User: The target is Gamma-butyrobetaine hydroxylase-like N-terminal domain-containing protein, from bacteria.

Target sequence: MAKPSTIQLIGTELCIIWDDGSESYFPAEFLRTHSPSAQNIGEKDIFGNQYGGTGPKEFPGVTIVGWDLVGNYAIRPNFSDGHSSGLFSWEYLKGLEAKL

Starting nanobody, numbered sequentially rather than by an antibody scheme: DVQLVESGGGLVQPGGSLRLSCAASGFTIYDYDMGWFRQAPGKEREFIGAITAYDGILYYAISERGRFTISRDNSKNTLYLQMNSLRPEDTAVYYCAASRDRIYASTRAEAFDYWGQGTLVTVSS

Every structure and binding outcome here comes from computation, not experiment.

Tell me what proline in place of Arg100 and serine in place of Tyr104, both in the binder's CDR3, do to affinity. Arg100 has no stable target contact, and Tyr104 only grazes the target's Asp68, Leu69 and Arg76.

Advisor: They raise predicted affinity, and both are carried forward. Ser104 hydrogen-bonds to the backbone of target Leu69, while Pro100 makes no lasting contact. A small hydroxyl side chain may suit this strand better than a bulky ring, but proline could also help by stiffening the loop.

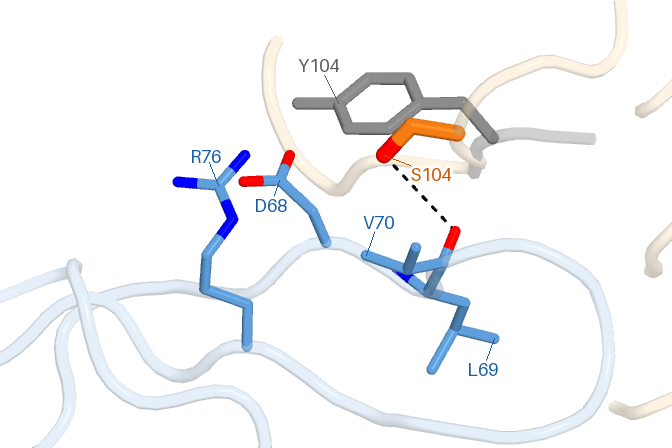
Serine (orange) in place of Tyr104 (gray), with target Asp68, Leu69, Val70 and Arg76 in blue. Only one of the repeated predictions is pictured each time, with dashes for its possible hydrogen bonds; a bond that most other predictions lack is treated as absent in the text.

User: Is the variant with aspartate in place of Ser99, a CDR3 residue with no regular target contact, predicted to bind more strongly?

Advisor: No, it appears to bind more weakly, so serine stays. Asp99 does not engage the target either, although binder Arg108 gains a hydrogen bond to target Asn78. The contacts do not explain the loss.

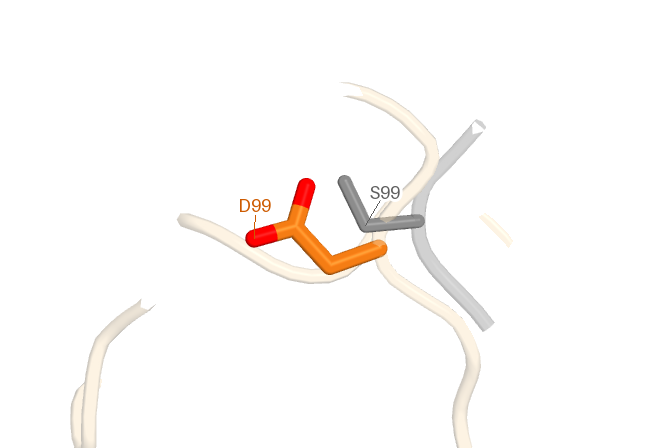
Aspartate in place of Ser99, with no target residue near enough to draw.

User: With aspartate in place of Gly56 and valine in place of Leu58, both in CDR2, is binding tightened or loosened? Gly56 brushes target Ser5, while Leu58 forms backbone hydrogen bonds with target Ser5 and Ile7 and rests against Thr6.

Advisor: Greatly loosened, by the look of the prediction, and the pair is dropped. No reliable binding arrangement emerges, so the new contacts are unknown. The loop may need glycine's flexibility, leucine's packing or both.

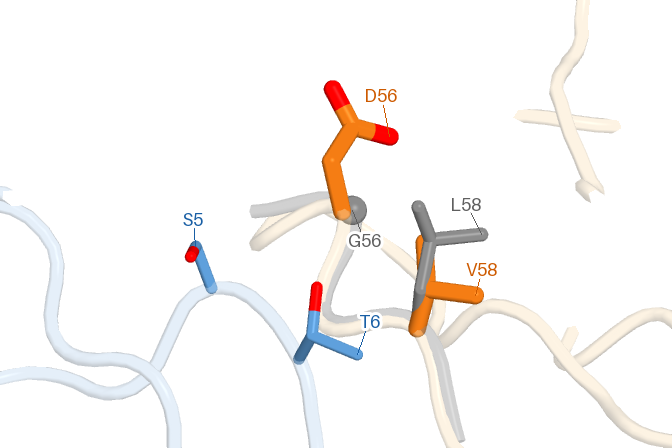
Aspartate in place of Gly56 and valine in place of Leu58, beside target Ser5 and Thr6.

User: True or false: threonine in place of Arg102, a CDR3 residue without a persistent target contact, makes this a weaker binder.

Advisor: True, it is predicted to become weaker, so arginine remains. Thr102 also lacks a stable contact, which leaves the cause unclear.

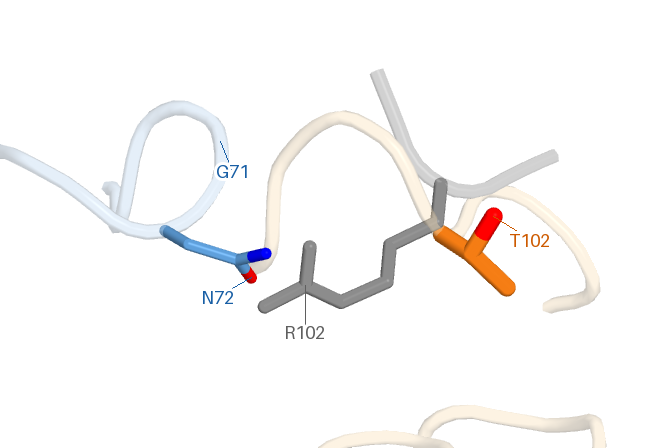
Threonine in place of Arg102, near target Gly71 and Asn72.

User: Were the binder to carry arginine in place of Ala105, how would it fare against the best design so far? This CDR3 alanine lies against target Leu69, and their backbones hydrogen-bond.

Advisor: Likely worse, so alanine is kept. Arg105 preserves both interactions and adds a hydrogen bond to the backbone of target Gly71. Those contacts alone do not account for the decline; perhaps confining a long, charged side chain costs more than the bond returns.

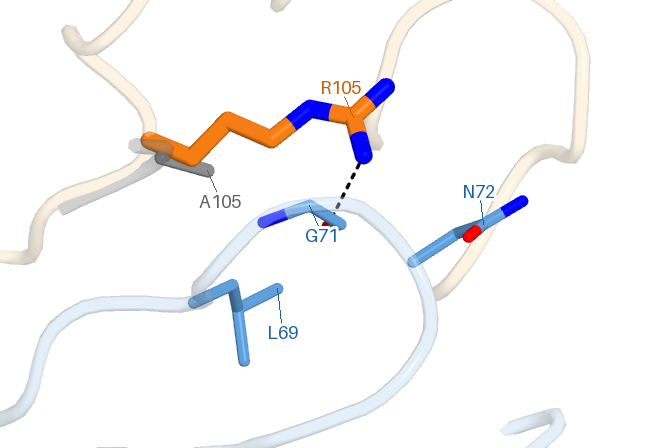
Arginine in place of Ala105, with target Leu69, Gly71 and Asn72.

User: Tell me what valine in place of Leu58 does to affinity on its own. The leucine touches target Thr6 and pairs with the backbone of Ser5 and Ile7.

Advisor: It lowers predicted affinity, and leucine stays. Val58 keeps the backbone bonds but loses the packing against target Thr6, probably because it is too short. The drop is smaller than when aspartate also replaces binder Gly56, suggesting that the aspartate adds harm in that pair.

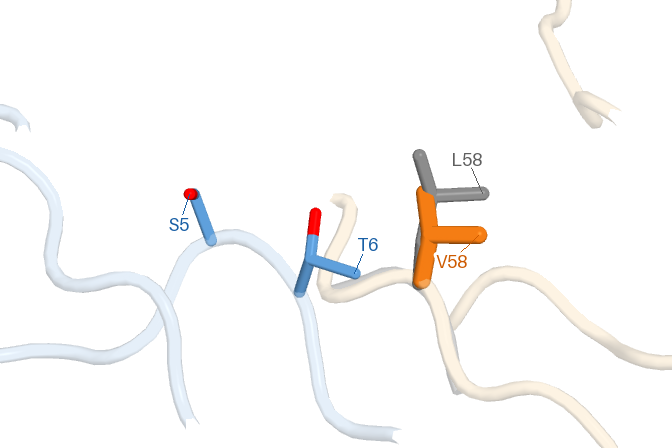
Valine in place of Leu58, beside target Ser5 and Thr6.

User: Is the variant with serine in place of Pro100 and tyrosine in place of Ser104 predicted to bind more strongly? Pro100 has no lasting contact, and Ser104 bonds to the backbone of target Leu69.

Advisor: No, it appears to bind more weakly, and neither mutation is kept. Tyr104 leans on target Val70 instead of making that hydrogen bond, and binder Thr107 loses its packing with target Gly66. Ser100 makes no stable contact. This fits a preference for serine at 104, though losing proline may also matter.

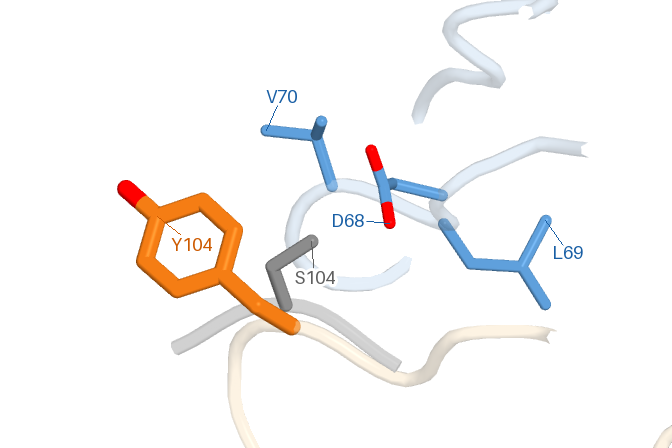
Tyrosine in place of Ser104, with target Asp68, Leu69 and Val70.

User: With phenylalanine in place of Tyr59 and serine in place of Arg102, is binding tightened or loosened? Tyr59, in CDR2, nestles against target Ile7, Trp67 and Leu69; Arg102 has no regular partner on the target.

Advisor: Loosened, according to the prediction, so both are discarded. Phe59 meets the same hydrophobic residues, Ser102 finds no partner, and binder Ile103 gains packing against target Gly71. The contacts offer no clear cause. Replacing Arg102 again accompanies a loss, but tyrosine's missing hydroxyl could contribute.

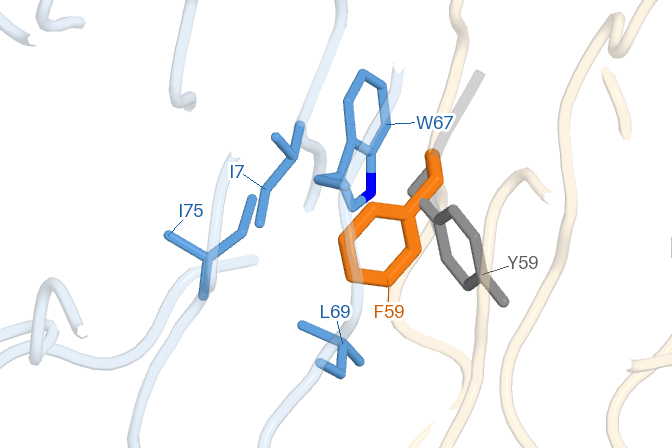
Phenylalanine in place of Tyr59, among target Ile7, Trp67, Leu69 and Ile75.

User: True or false: isoleucine in place of Ser104 with histidine in place of Arg108 makes this a weaker binder. Ser104 bonds to the backbone of target Leu69, and Arg108, also in CDR3, forms a salt bridge with target Asp68.

Advisor: True, it is predicted to become much weaker and is set aside. The modelled complex is too uncertain to read contacts from. Isoleucine's side chain cannot hydrogen-bond, and histidine is shorter than arginine and mostly neutral, so both polar interactions may be lost.

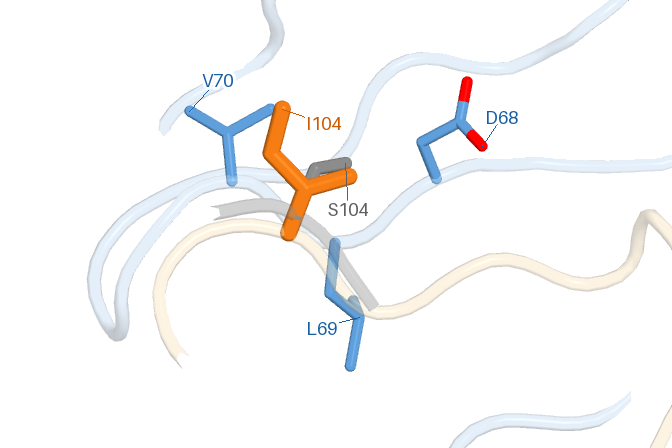
Isoleucine in place of Ser104, with target Asp68, Leu69 and Val70.

User: Were the binder to carry lysine in place of Leu58 and glycine in place of Ala105, how would it fare? Besides their backbone bonds, Leu58 rests on target Thr6 and Ala105 on target Leu69.

Advisor: Likely worse than the best design so far, which stands. The backbone bonds survive, but both packing contacts disappear. Lysine may cover the target's threonine less well than leucine does, and glycine has no side chain to pack, though their effects cannot be separated here.

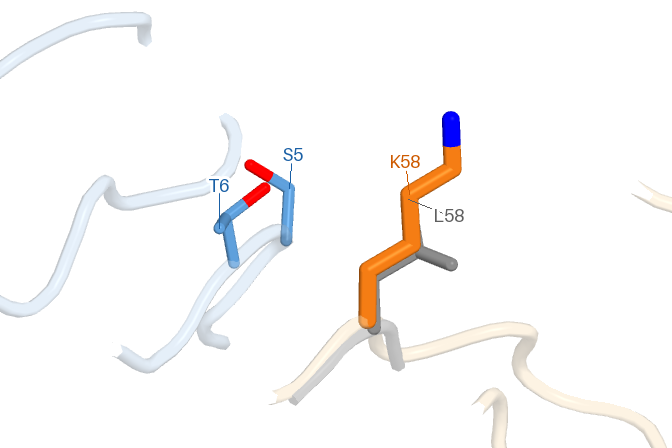
Lysine in place of Leu58, beside target Ser5 and Thr6.

User: Tell me what phenylalanine in place of Leu58 and arginine in place of Ser106 do to affinity. Leu58 lies along target Ser5, Thr6 and Ile7, while Ser106, in CDR3, hydrogen-bonds to target Asp68.

Advisor: They lower predicted affinity sharply, and neither is retained. The binder cannot be placed on the target with any confidence. Although arginine complements aspartate in charge, both replacements are bulkier, and either might crowd the closely paired backbones.

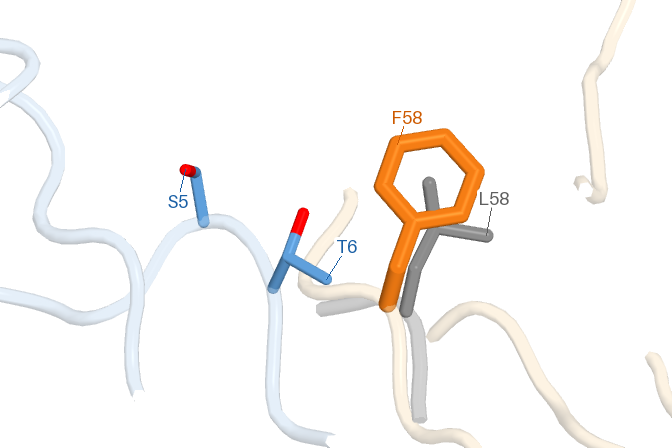
Phenylalanine in place of Leu58, beside target Ser5 and Thr6.

User: Is the variant with glutamate in place of Ser104 and lysine in place of Arg108 predicted to bind more strongly? The serine bonds to the backbone of target Leu69, and the arginine pairs with target Asp68.

Advisor: No, it appears to bind far more weakly and is dropped. Both interactions vanish: Glu104 only skims target Leu69, and Lys108 hardly reaches target Asn78. Keeping a positive charge does not preserve the salt bridge in this variant, and glutamate may also be repelled by target Asp68.

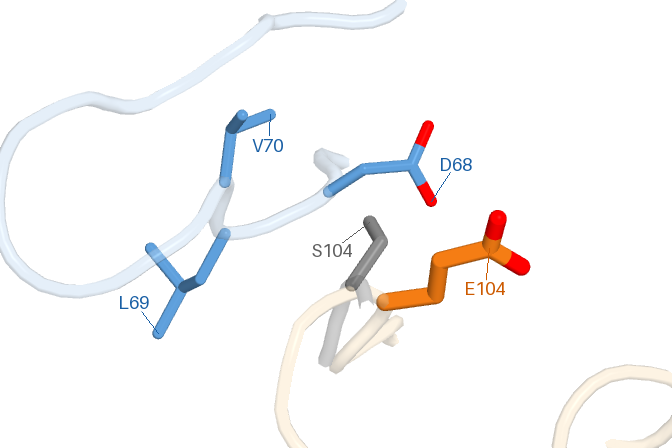
Glutamate in place of Ser104, with target Asp68, Leu69 and Val70.

User: With glycine in place of Ser104 and tyrosine in place of Ser106, is binding tightened or loosened? These serines hydrogen-bond to the target's Leu69 backbone and Asp68, respectively.

Advisor: Greatly loosened, as modelled, so both serines stay. There is no trustworthy complex to inspect. Glycine removes a hydroxyl and adds flexibility, while tyrosine holds its hydroxyl much farther out, so either could upset the loop's fit along the target strand.

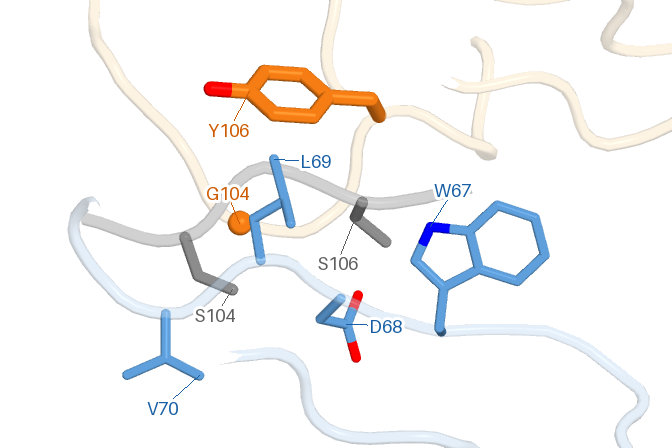
Glycine in place of Ser104 and tyrosine in place of Ser106, with target Trp67, Asp68, Leu69 and Val70.

User: True or false: asparagine in place of Asp33, a CDR1 residue with no stable target contact, makes this a weaker binder.

Advisor: False, it is predicted to become stronger, making this the best design so far. Asn33 has no lasting contact either, and binder Ala105 even loses its packing against target Leu69, so the contacts do not explain the gain. Removing the charge might change how the binder's loops settle.

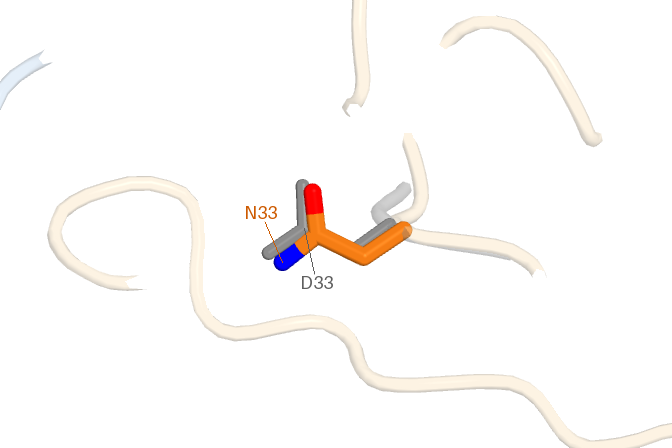
Asparagine in place of Asp33, with no target residue near enough to draw.

User: Were the binder to carry valine in place of Ile29, in CDR1, and aspartate in place of Pro100, how would it fare? Neither current residue consistently touches the target.

Advisor: Likely better than the best design so far, and both mutations are carried forward. Neither new residue makes a stable target contact, so the benefit is presumably indirect and cannot be assigned to one of them. Proline at 100 is evidently not essential.

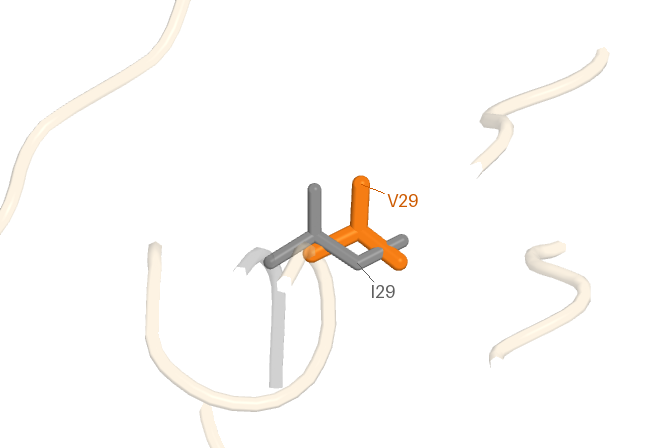
Valine in place of Ile29, with no target residue near enough to draw.

User: Tell me what threonine in place of Asp55 and proline in place of Ile57, both in CDR2, do to affinity. Asp55 lies against target Lys3 and forms a salt bridge with it, while Ile57 sits against target Pro4 and Ile7.

Advisor: They lower predicted affinity greatly and are not kept. Thr55 loses hold of the target, and Pro57 touches target Pro4 and Ser5 but no longer Ile7, although binder Ala105 regains its packing with target Leu69. The lost salt bridge, reduced hydrophobic cover and proline's constraint on the backbone are all plausible causes.

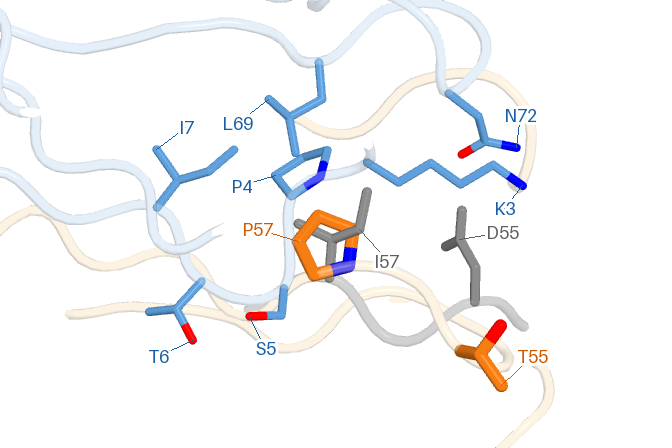
Threonine in place of Asp55 and proline in place of Ile57, with target residues including Lys3, Pro4, Ser5 and Ile7.

User: Which design comes out best, and what does this target want from a binder?

Advisor: The best design is: DVQLVESGGGLVQPGGSLRLSCAASGFTVYDYNMGWFRQAPGKEREFIGAITAYDGILYYAISERGRFTISRDNSKNTLYLQMNSLRPEDTAVYYCAASDDRISASTRAEAFDYWGQGTLVTVSS

It carries Val29, Asn33, Asp100 and Ser104 and is predicted to bind far better than the start, with a confidently modelled interface.

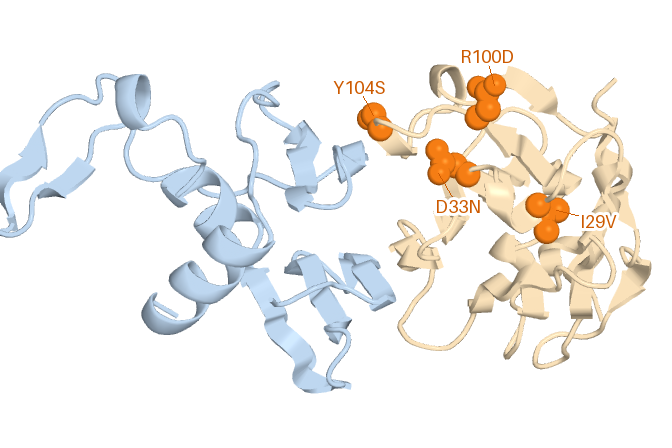
The whole final complex, with the target pale blue, the binder pale orange and side chains that differ from the start as orange spheres.

The predictions favor a binder that pairs its backbone with two stretches of the target. Binder Leu58 and framework Tyr60 bond along target Ser5 to Leu9, while binder Ile103, Ala105 and Thr107 bond along target Trp67 to Gly71.

Around the first stretch, the favored binder has leucine at 58 to cover target Thr6, hydrophobic Ile57 and aromatic Tyr59 against target Ile7, and acidic Asp55 facing target Lys3. Along the second, it has small side chains at 104 to 106, with Ser104 bonding to the target backbone, and both Ser106 and the longer Arg108 engaging target Asp68. Many of these preferences rest on paired mutations and so remain tentative.

The predictions disfavor valine at binder position 58 and arginine at 105, along with variants that put bulk at 104 or 106 or give up either salt bridge. Binder positions without stable contacts matter too: the predictions favor asparagine at 33 and keeping Ser99 and Arg102.